The starting design was an antibody Fv, modelled against a lipocalin-like protein from Chitinophagaceae, where it sat across several strands and the neighbouring loops.

Target sequence: MSKEFIGAFTFRNEGDGCLTSKYLEHTEDTSYTESCKRTPNSEITDDPFEGTYRTSWLESNNGDDTAQLTITKQGSIYHIEWTNLTRNTTLQYRGRAMRYEGNLVGAYWNP

Starting design: VH: QVQLQQSDAELVKPGASVKISCKASGYTLINRGIHWVKQKPEQGLEWIGYINAHLNILKYNEKFKGKATLTADKSSSTAYMQLNSLTSEDSAVYFCKMNNSLYWGQGTTLTVSS VL: DIVMTQSQKFMSTSLGNRVSVTCKASQNVDDDLAWFQQKPGQSPKTLIYSATNRNSGVPDRFTGSGSGTDFTLTINNVQSEDLAEYFCQQSDDIALTFGGGTKLEIK

Binding was never measured, and every structure and outcome described here was computed. Numbering is sequential along each chain; binder residues are marked VH or VL, and unmarked residues belong to the target. CDR-H1 lay against the loop around Glu43, and CDR-H2 covered Gln74, His79 and Glu81. CDR-H3 reached Asp46, Glu50 and Lys73, while VL met Asp46, Lys73, Gln74 and Ser76. Each variant was built on, and compared with, the best design so far, termed the incumbent.

The first variant was VH Asn99Asp/Asn100Ile. Both asparagines had hydrogen-bonded to the Lys73 backbone, and VH Asn100 also to Glu50 and the Asp46 backbone. This binder was predicted to underperform the incumbent by a wide margin, and could not be placed reliably. Neither new side chain can donate a hydrogen bond as an amide does, a plausible cost beside backbone carbonyls and acidic residues.

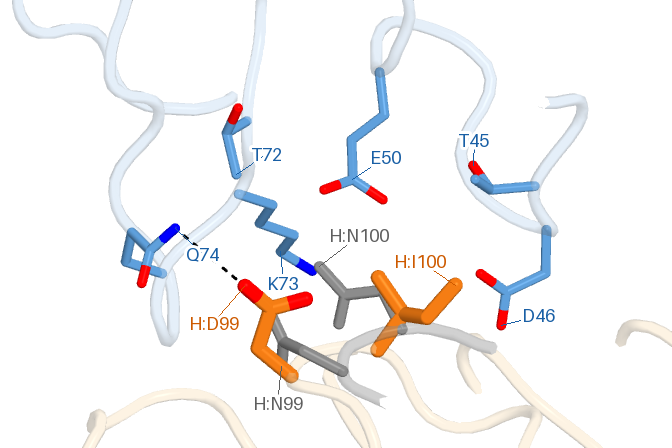
VH Asn99Asp/Asn100Ile near Asp46, Glu50 and Lys73, with old side chains in gray, new ones in orange and target residues in blue. Dashes in these pictures mark polar contacts in a single prediction; the text follows the consensus of the predictions, so the two can differ.

VH Arg32Val/VL Asp92Ser replaced an arginine that formed a salt bridge with Glu43 and touched Thr45, and an aspartate whose backbone bonded to Ser76. Per the model, recognition probably stayed intact. VH Val32 still touched Glu43 and VL Ser92 kept the backbone bonds, while VH Asn31 gained Thr70 and VH Asn100 lost Glu50. The salt bridge appeared dispensable in this setting.

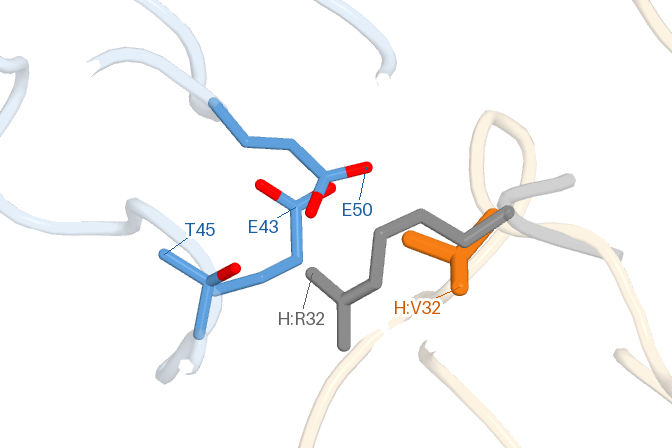
VH Arg32Val with Glu43, Thr45 and Glu50.

In VH Leu102Val/VL Asp32Phe, the leucine had grazed Asp46 and the aspartate had formed a salt bridge with Lys73. Predicted binding remained comparable. VH Val102 stayed marginal, whereas VL Phe32 lay against Lys73, Ser76 and Arg99. Ring contacts with these side chains, along with new backbone bonds from VH Ser101 and VL Ser91, may have offset the lost charge pair.

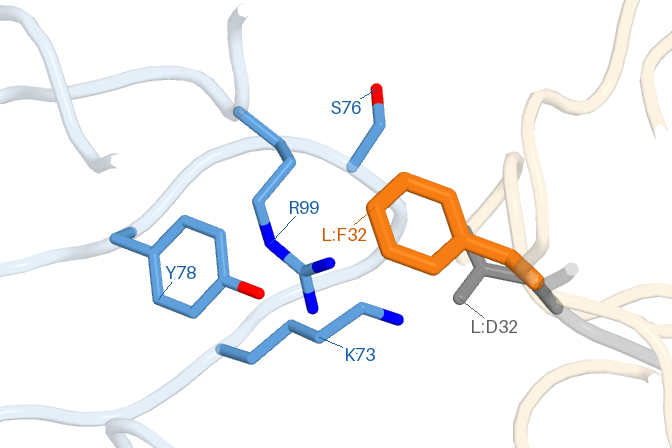
VL Asp32Phe with Lys73, Ser76 and Arg99.

VH Leu55Val/VL Ser91Asp altered a leucine resting on Gln74 and His79 and a serine at the fringe of Gly75 and Ser76. Engagement was predicted to be impaired, and no dependable pose emerged. Valine may have been too short to cover the strand surface, or the added carboxylate may have been poorly accommodated.

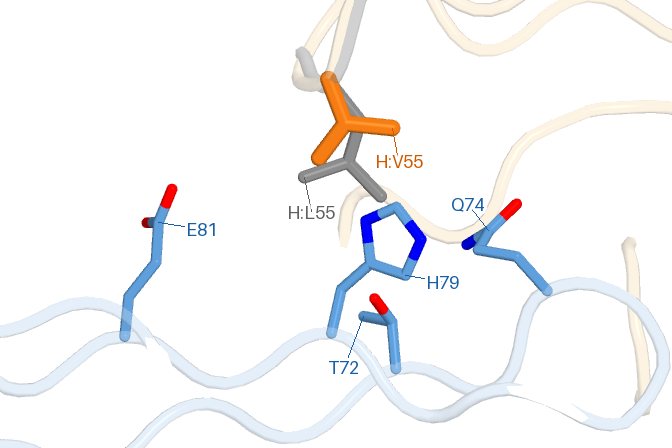
VH Leu55Val with Gln74, His79 and Glu81.

Next came VH Thr28Asp/VL Asp92His. The threonine had only brushed Glu43, and the aspartate held Ser76 through its backbone. Computed affinity rose, and this variant became the incumbent. VH Asp28 made no lasting contact, but VL His92 kept the backbone bonds and also rested against Ser76, and VH Asn100 gained contact with Lys73. The ring's added contact was a possible cause, although neither substitution was tested alone.

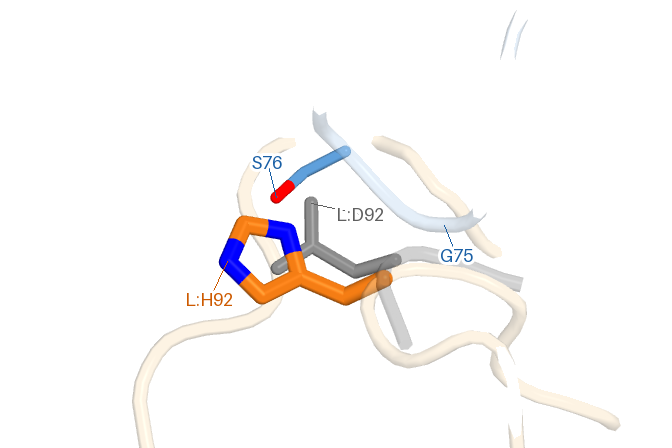
VL Asp92His with Gly75 and Ser76.

VH Arg32Tyr/VL Asp31Tyr exchanged the arginine engaging Glu43 and Thr45, and an aspartate just within reach of Arg99. The modelled interaction kept the strength of the incumbent. VH Tyr32 spread over Glu43, Thr45, Glu50 and Thr72, while VL Tyr31 found no stable partner. Broader contact apparently stood in for the salt bridge.

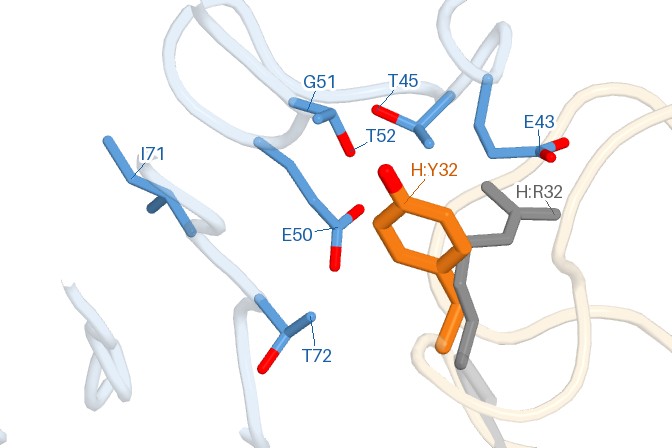
VH Arg32Tyr with Glu43, Thr45, Glu50 and Thr72.

VH Ile57Leu/VL Tyr49Leu changed residues lying against Gln74 and Asp46, respectively. The resulting binder was predicted to match the incumbent. Both leucines kept those contacts, and VH Leu57 also reached His79. VL Ser50 gained a hydrogen bond to Asp46, while contacts with Glu43, Thr45 and Lys73 were lost elsewhere. Neither position seemed to require its original shape.

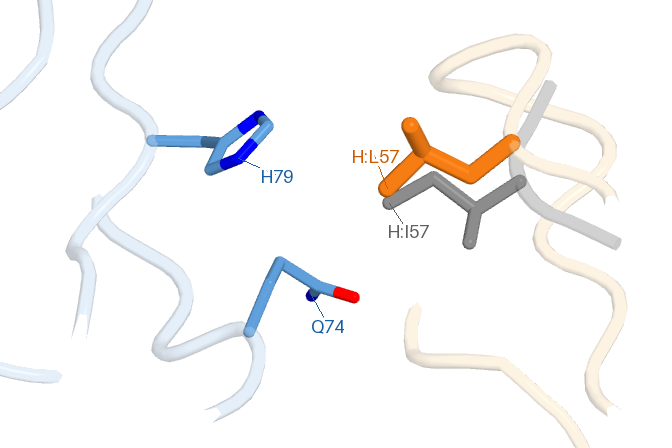
VH Ile57Leu with Gln74 and His79.

In VH Tyr50Arg/VL Asp32Leu, the tyrosine had lain against Gln74 and hydrogen-bonded to it, and the aspartate had paired with Lys73. According to the model, recognition was probably severely impaired, and the binding pose was uncertain. Since VL position 32 had earlier tolerated losing its charge, suspicion fell on the loss of the tyrosine, though leucine might also have served less well than phenylalanine.

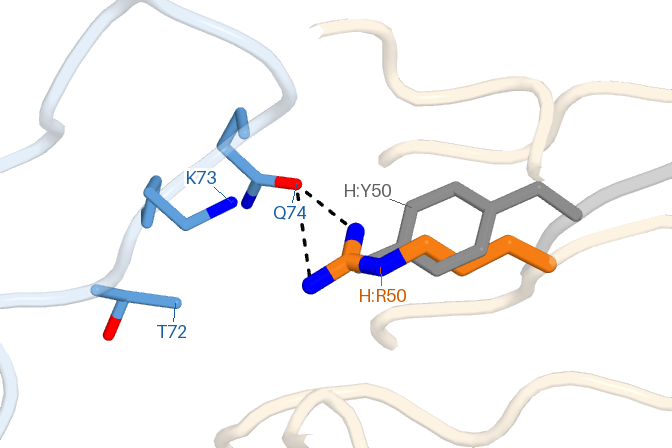
VH Tyr50Arg with Thr72, Lys73 and Gln74.

VH His54Tyr/VL His92Pro replaced one histidine hydrogen-bonded to Glu81 and another bound to Ser76. Predicted binding deteriorated sharply, leaving no trustworthy pose. Proline lacks a backbone NH and restricts loop geometry, so it may have disrupted the pairing with Ser76. The larger tyrosine could also have fitted poorly beside Glu81.

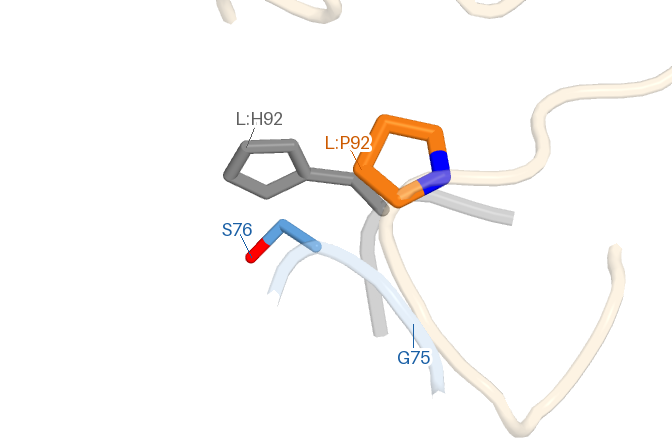
VL His92Pro with Gly75 and Ser76.

VH Tyr27His/VL His92Leu changed the same VL histidine, together with a tyrosine that hydrogen-bonded to Asn41 and touched Glu43. The model indicated weaker engagement. VH His27 retained only a nonbonded contact with Asn41, and VL Leu92 still touched Ser76 but kept only part of the hydrogen bonding. Either loss could have contributed.

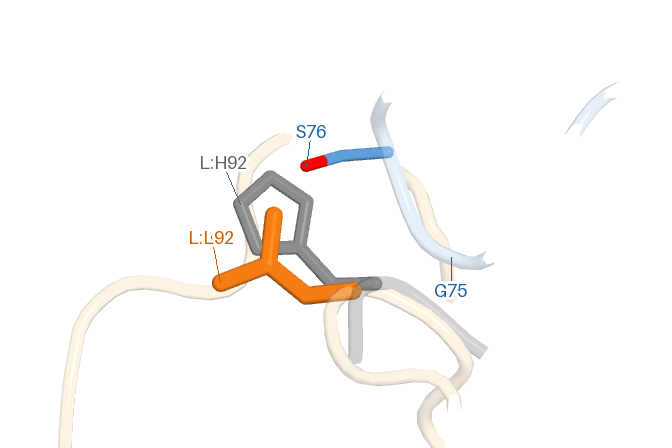
VL His92Leu with Gly75 and Ser76.

In VH Leu29Ile/Asn99Asp, the leucine had rested on Glu43 and the asparagine had bonded to the Lys73 backbone. Predicted affinity fell. VH Ile29 scarcely reached Glu43, VH Asp99 bonded to Gln74 instead of Lys73, and VH Arg32 lost Thr45. Both variants containing VH Asp99 had thus fared worse, consistent with a need for a hydrogen-bond donor there, although each carried another substitution.

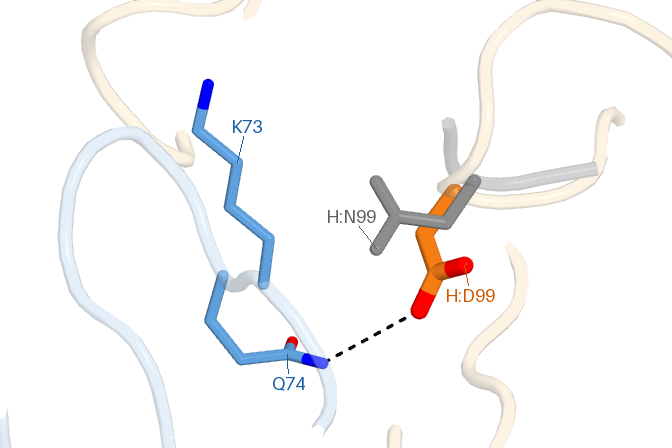
VH Asn99Asp with Lys73 and Gln74.

VH Leu29Arg/VL His92Met again altered the leucine at Glu43 and the histidine at Ser76. The computed interaction lost much of its strength against the incumbent, and no reliable pose was found. Methionine can make the same backbone bonds as histidine, so the cause was unclear. Arginine may have disturbed CDR-H1, in which this position often points inward.

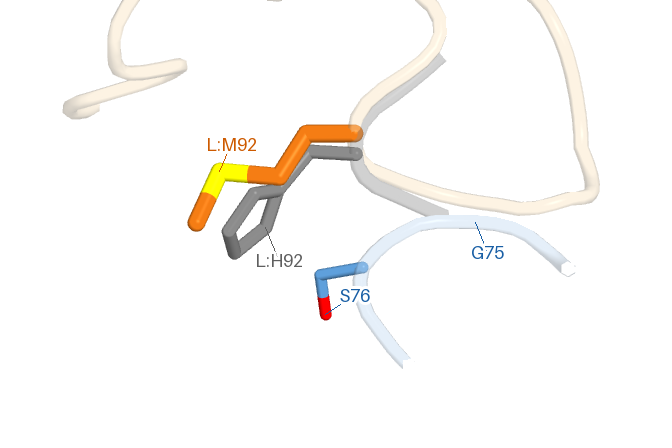
VL His92Met with Gly75 and Ser76.

VH Tyr27Trp/VL Ser50Thr replaced the tyrosine contacting Asn41 and Glu43, and a serine by then only glancing Asp46. This binder was expected to perform on a par with the incumbent. VH Trp27 lost Asn41 and merely skimmed Glu43, and VL Thr50 remained peripheral. The Asn41 bond therefore seemed inessential, making it a less likely explanation for the earlier VH His27 result.

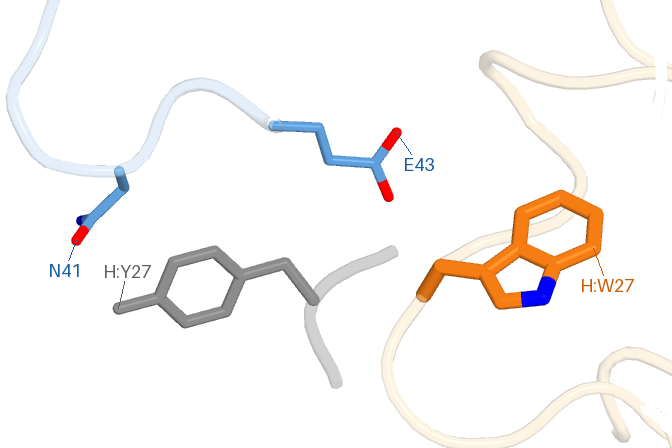
VH Tyr27Trp with Asn41 and Glu43.

In VH Asn31Leu/Leu55Tyr, the asparagine had no persistent contact, and the leucine lay on Gln74 and His79. Per the model, recognition was probably enhanced, and this variant became the incumbent. VH Leu31 met Thr70 and Thr72, while VH Tyr55 spanned Thr72, His79 and Glu81. Hydrogen bonds also appeared from VH Asn52 to Gln74 and from the VH Asp28 backbone to Glu43, although VH Leu29 and VH Tyr50 lost some contact. Fuller coverage of the strands plausibly helped, in keeping with the poorer result for the smaller VH Val55.

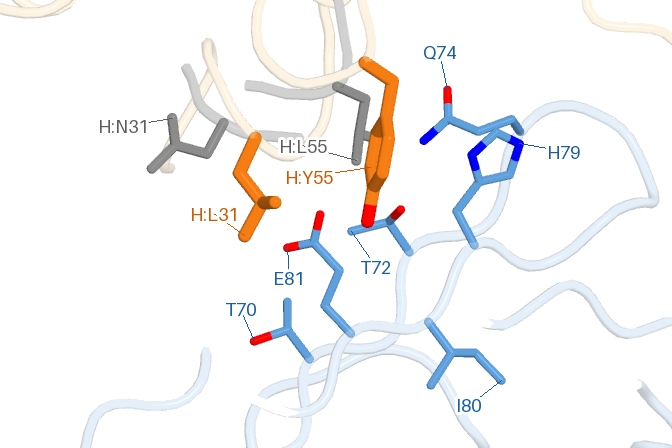
VH Asn31Leu/Leu55Tyr with Thr70, Thr72, His79 and Glu81.

VL Ser91His/His92Tyr changed the serine bordering Gly75 and Ser76 and the histidine bound to Ser76. Modelled binding was essentially unchanged. VL His91 made only slight contacts with Lys73, Gly75 and Ser76, and VL Tyr92 reproduced the interactions of its predecessor. Either ring therefore seemed able to lie against Ser76 while preserving the backbone bonds.

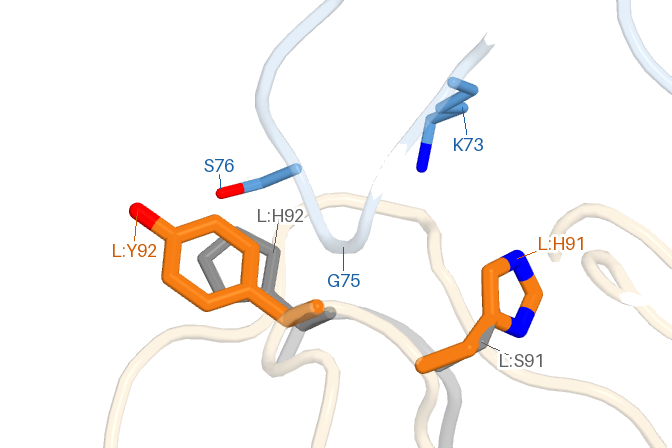
VL Ser91His/His92Tyr with Lys73, Gly75 and Ser76.

VH Leu31Gln/Ile34Ala replaced the leucine on Thr70 and Thr72 and an isoleucine with no regular target contact. Engagement was predicted to be enhanced, making this variant the incumbent. VH Gln31 kept only Thr70, VH Ala34 remained off the interface, and VH Ile57 lost Gln74. However, VH Arg32 gained hydrogen bonds to Thr52 and the Gly51 backbone. The benefit may have been indirect, with one or both substitutions letting CDR-H1 reposition its arginine.

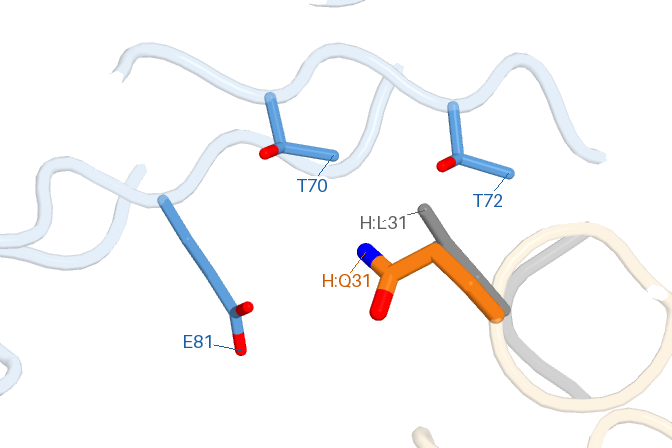
VH Leu31Gln with Thr70, Thr72 and Glu81.

In VH Asn52Tyr/Leu102Tyr, the asparagine had hydrogen-bonded to Gln74, and the leucine had come to lie along Ile44, Thr45 and Asp46. Predicted affinity fell steeply. VH Tyr52 touched Thr72 and Gln74 without the hydrogen bond, and VH Tyr102 engaged only Asp46. Although VH Asn100 gained bonds to the target backbone, CDR-H1 lost interactions with Glu43, Gly51 and Thr70. The bulkier rings may have pushed the binder out of register.

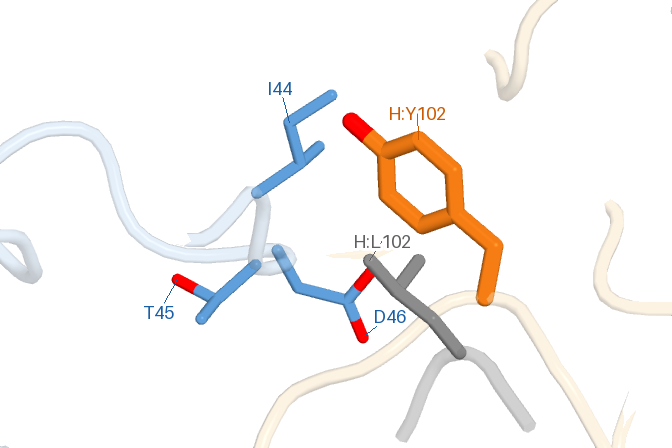
VH Leu102Tyr with Ile44, Thr45 and Asp46.

The best design overall carried VH Thr28Asp/Asn31Gln/Ile34Ala/Leu55Tyr and VL Asp92His. It was predicted to bind far better than the starting design, with moderate confidence in the modelled interface.

Final design: VH: QVQLQQSDAELVKPGASVKISCKASGYDLIQRGAHWVKQKPEQGLEWIGYINAHYNILKYNEKFKGKATLTADKSSSTAYMQLNSLTSEDSAVYFCKMNNSLYWGQGTTLTVSS VL: DIVMTQSQKFMSTSLGNRVSVTCKASQNVDDDLAWFQQKPGQSPKTLIYSATNRNSGVPDRFTGSGSGTDFTLTINNVQSEDLAEYFCQQSHDIALTFGGGTKLEIK

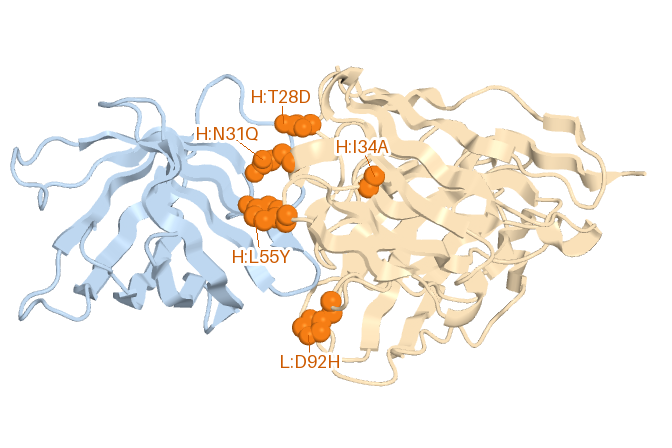
The whole final complex, with the target in pale blue, the binder in pale orange and side chains that differ from the start as orange spheres.

Taken together, the predictions favored broad coverage of the strand surface, supported by hydrogen bonds, although paired substitutions left individual contributions uncertain. The preferred arrangement had an aromatic residue at VH 55 across Thr72, His79 and Glu81, with VH Gln31 on Thr70 and VH His54 bonded to Glu81. Polar side chains, VH Tyr50 and VH Asn52, held Gln74. In CDR-H3, VH Asn99 and VH Asn100 bonded to the target backbone, and an aliphatic VH Leu102 lined the Ile44–Asp46 loop. At VL 92, the predictions favored histidine or tyrosine with a backbone free to pair with Ser76.

Salt bridges to Glu43 and Lys73 appeared replaceable, but VH Arg32 was worth retaining in the final model, where it also bonded to Gly51, Thr52, Ile71 and Thr72. Changes to avoid, each seen only in combination, were aspartate at VH 99 or VL 91, isoleucine at VH 100, valine at VH 55, histidine at VH 27 and replacement of VH Leu29 or VH Tyr50. The predictions likewise disfavored tyrosine at VH 52, 54 or 102, and proline, leucine or methionine at VL 92.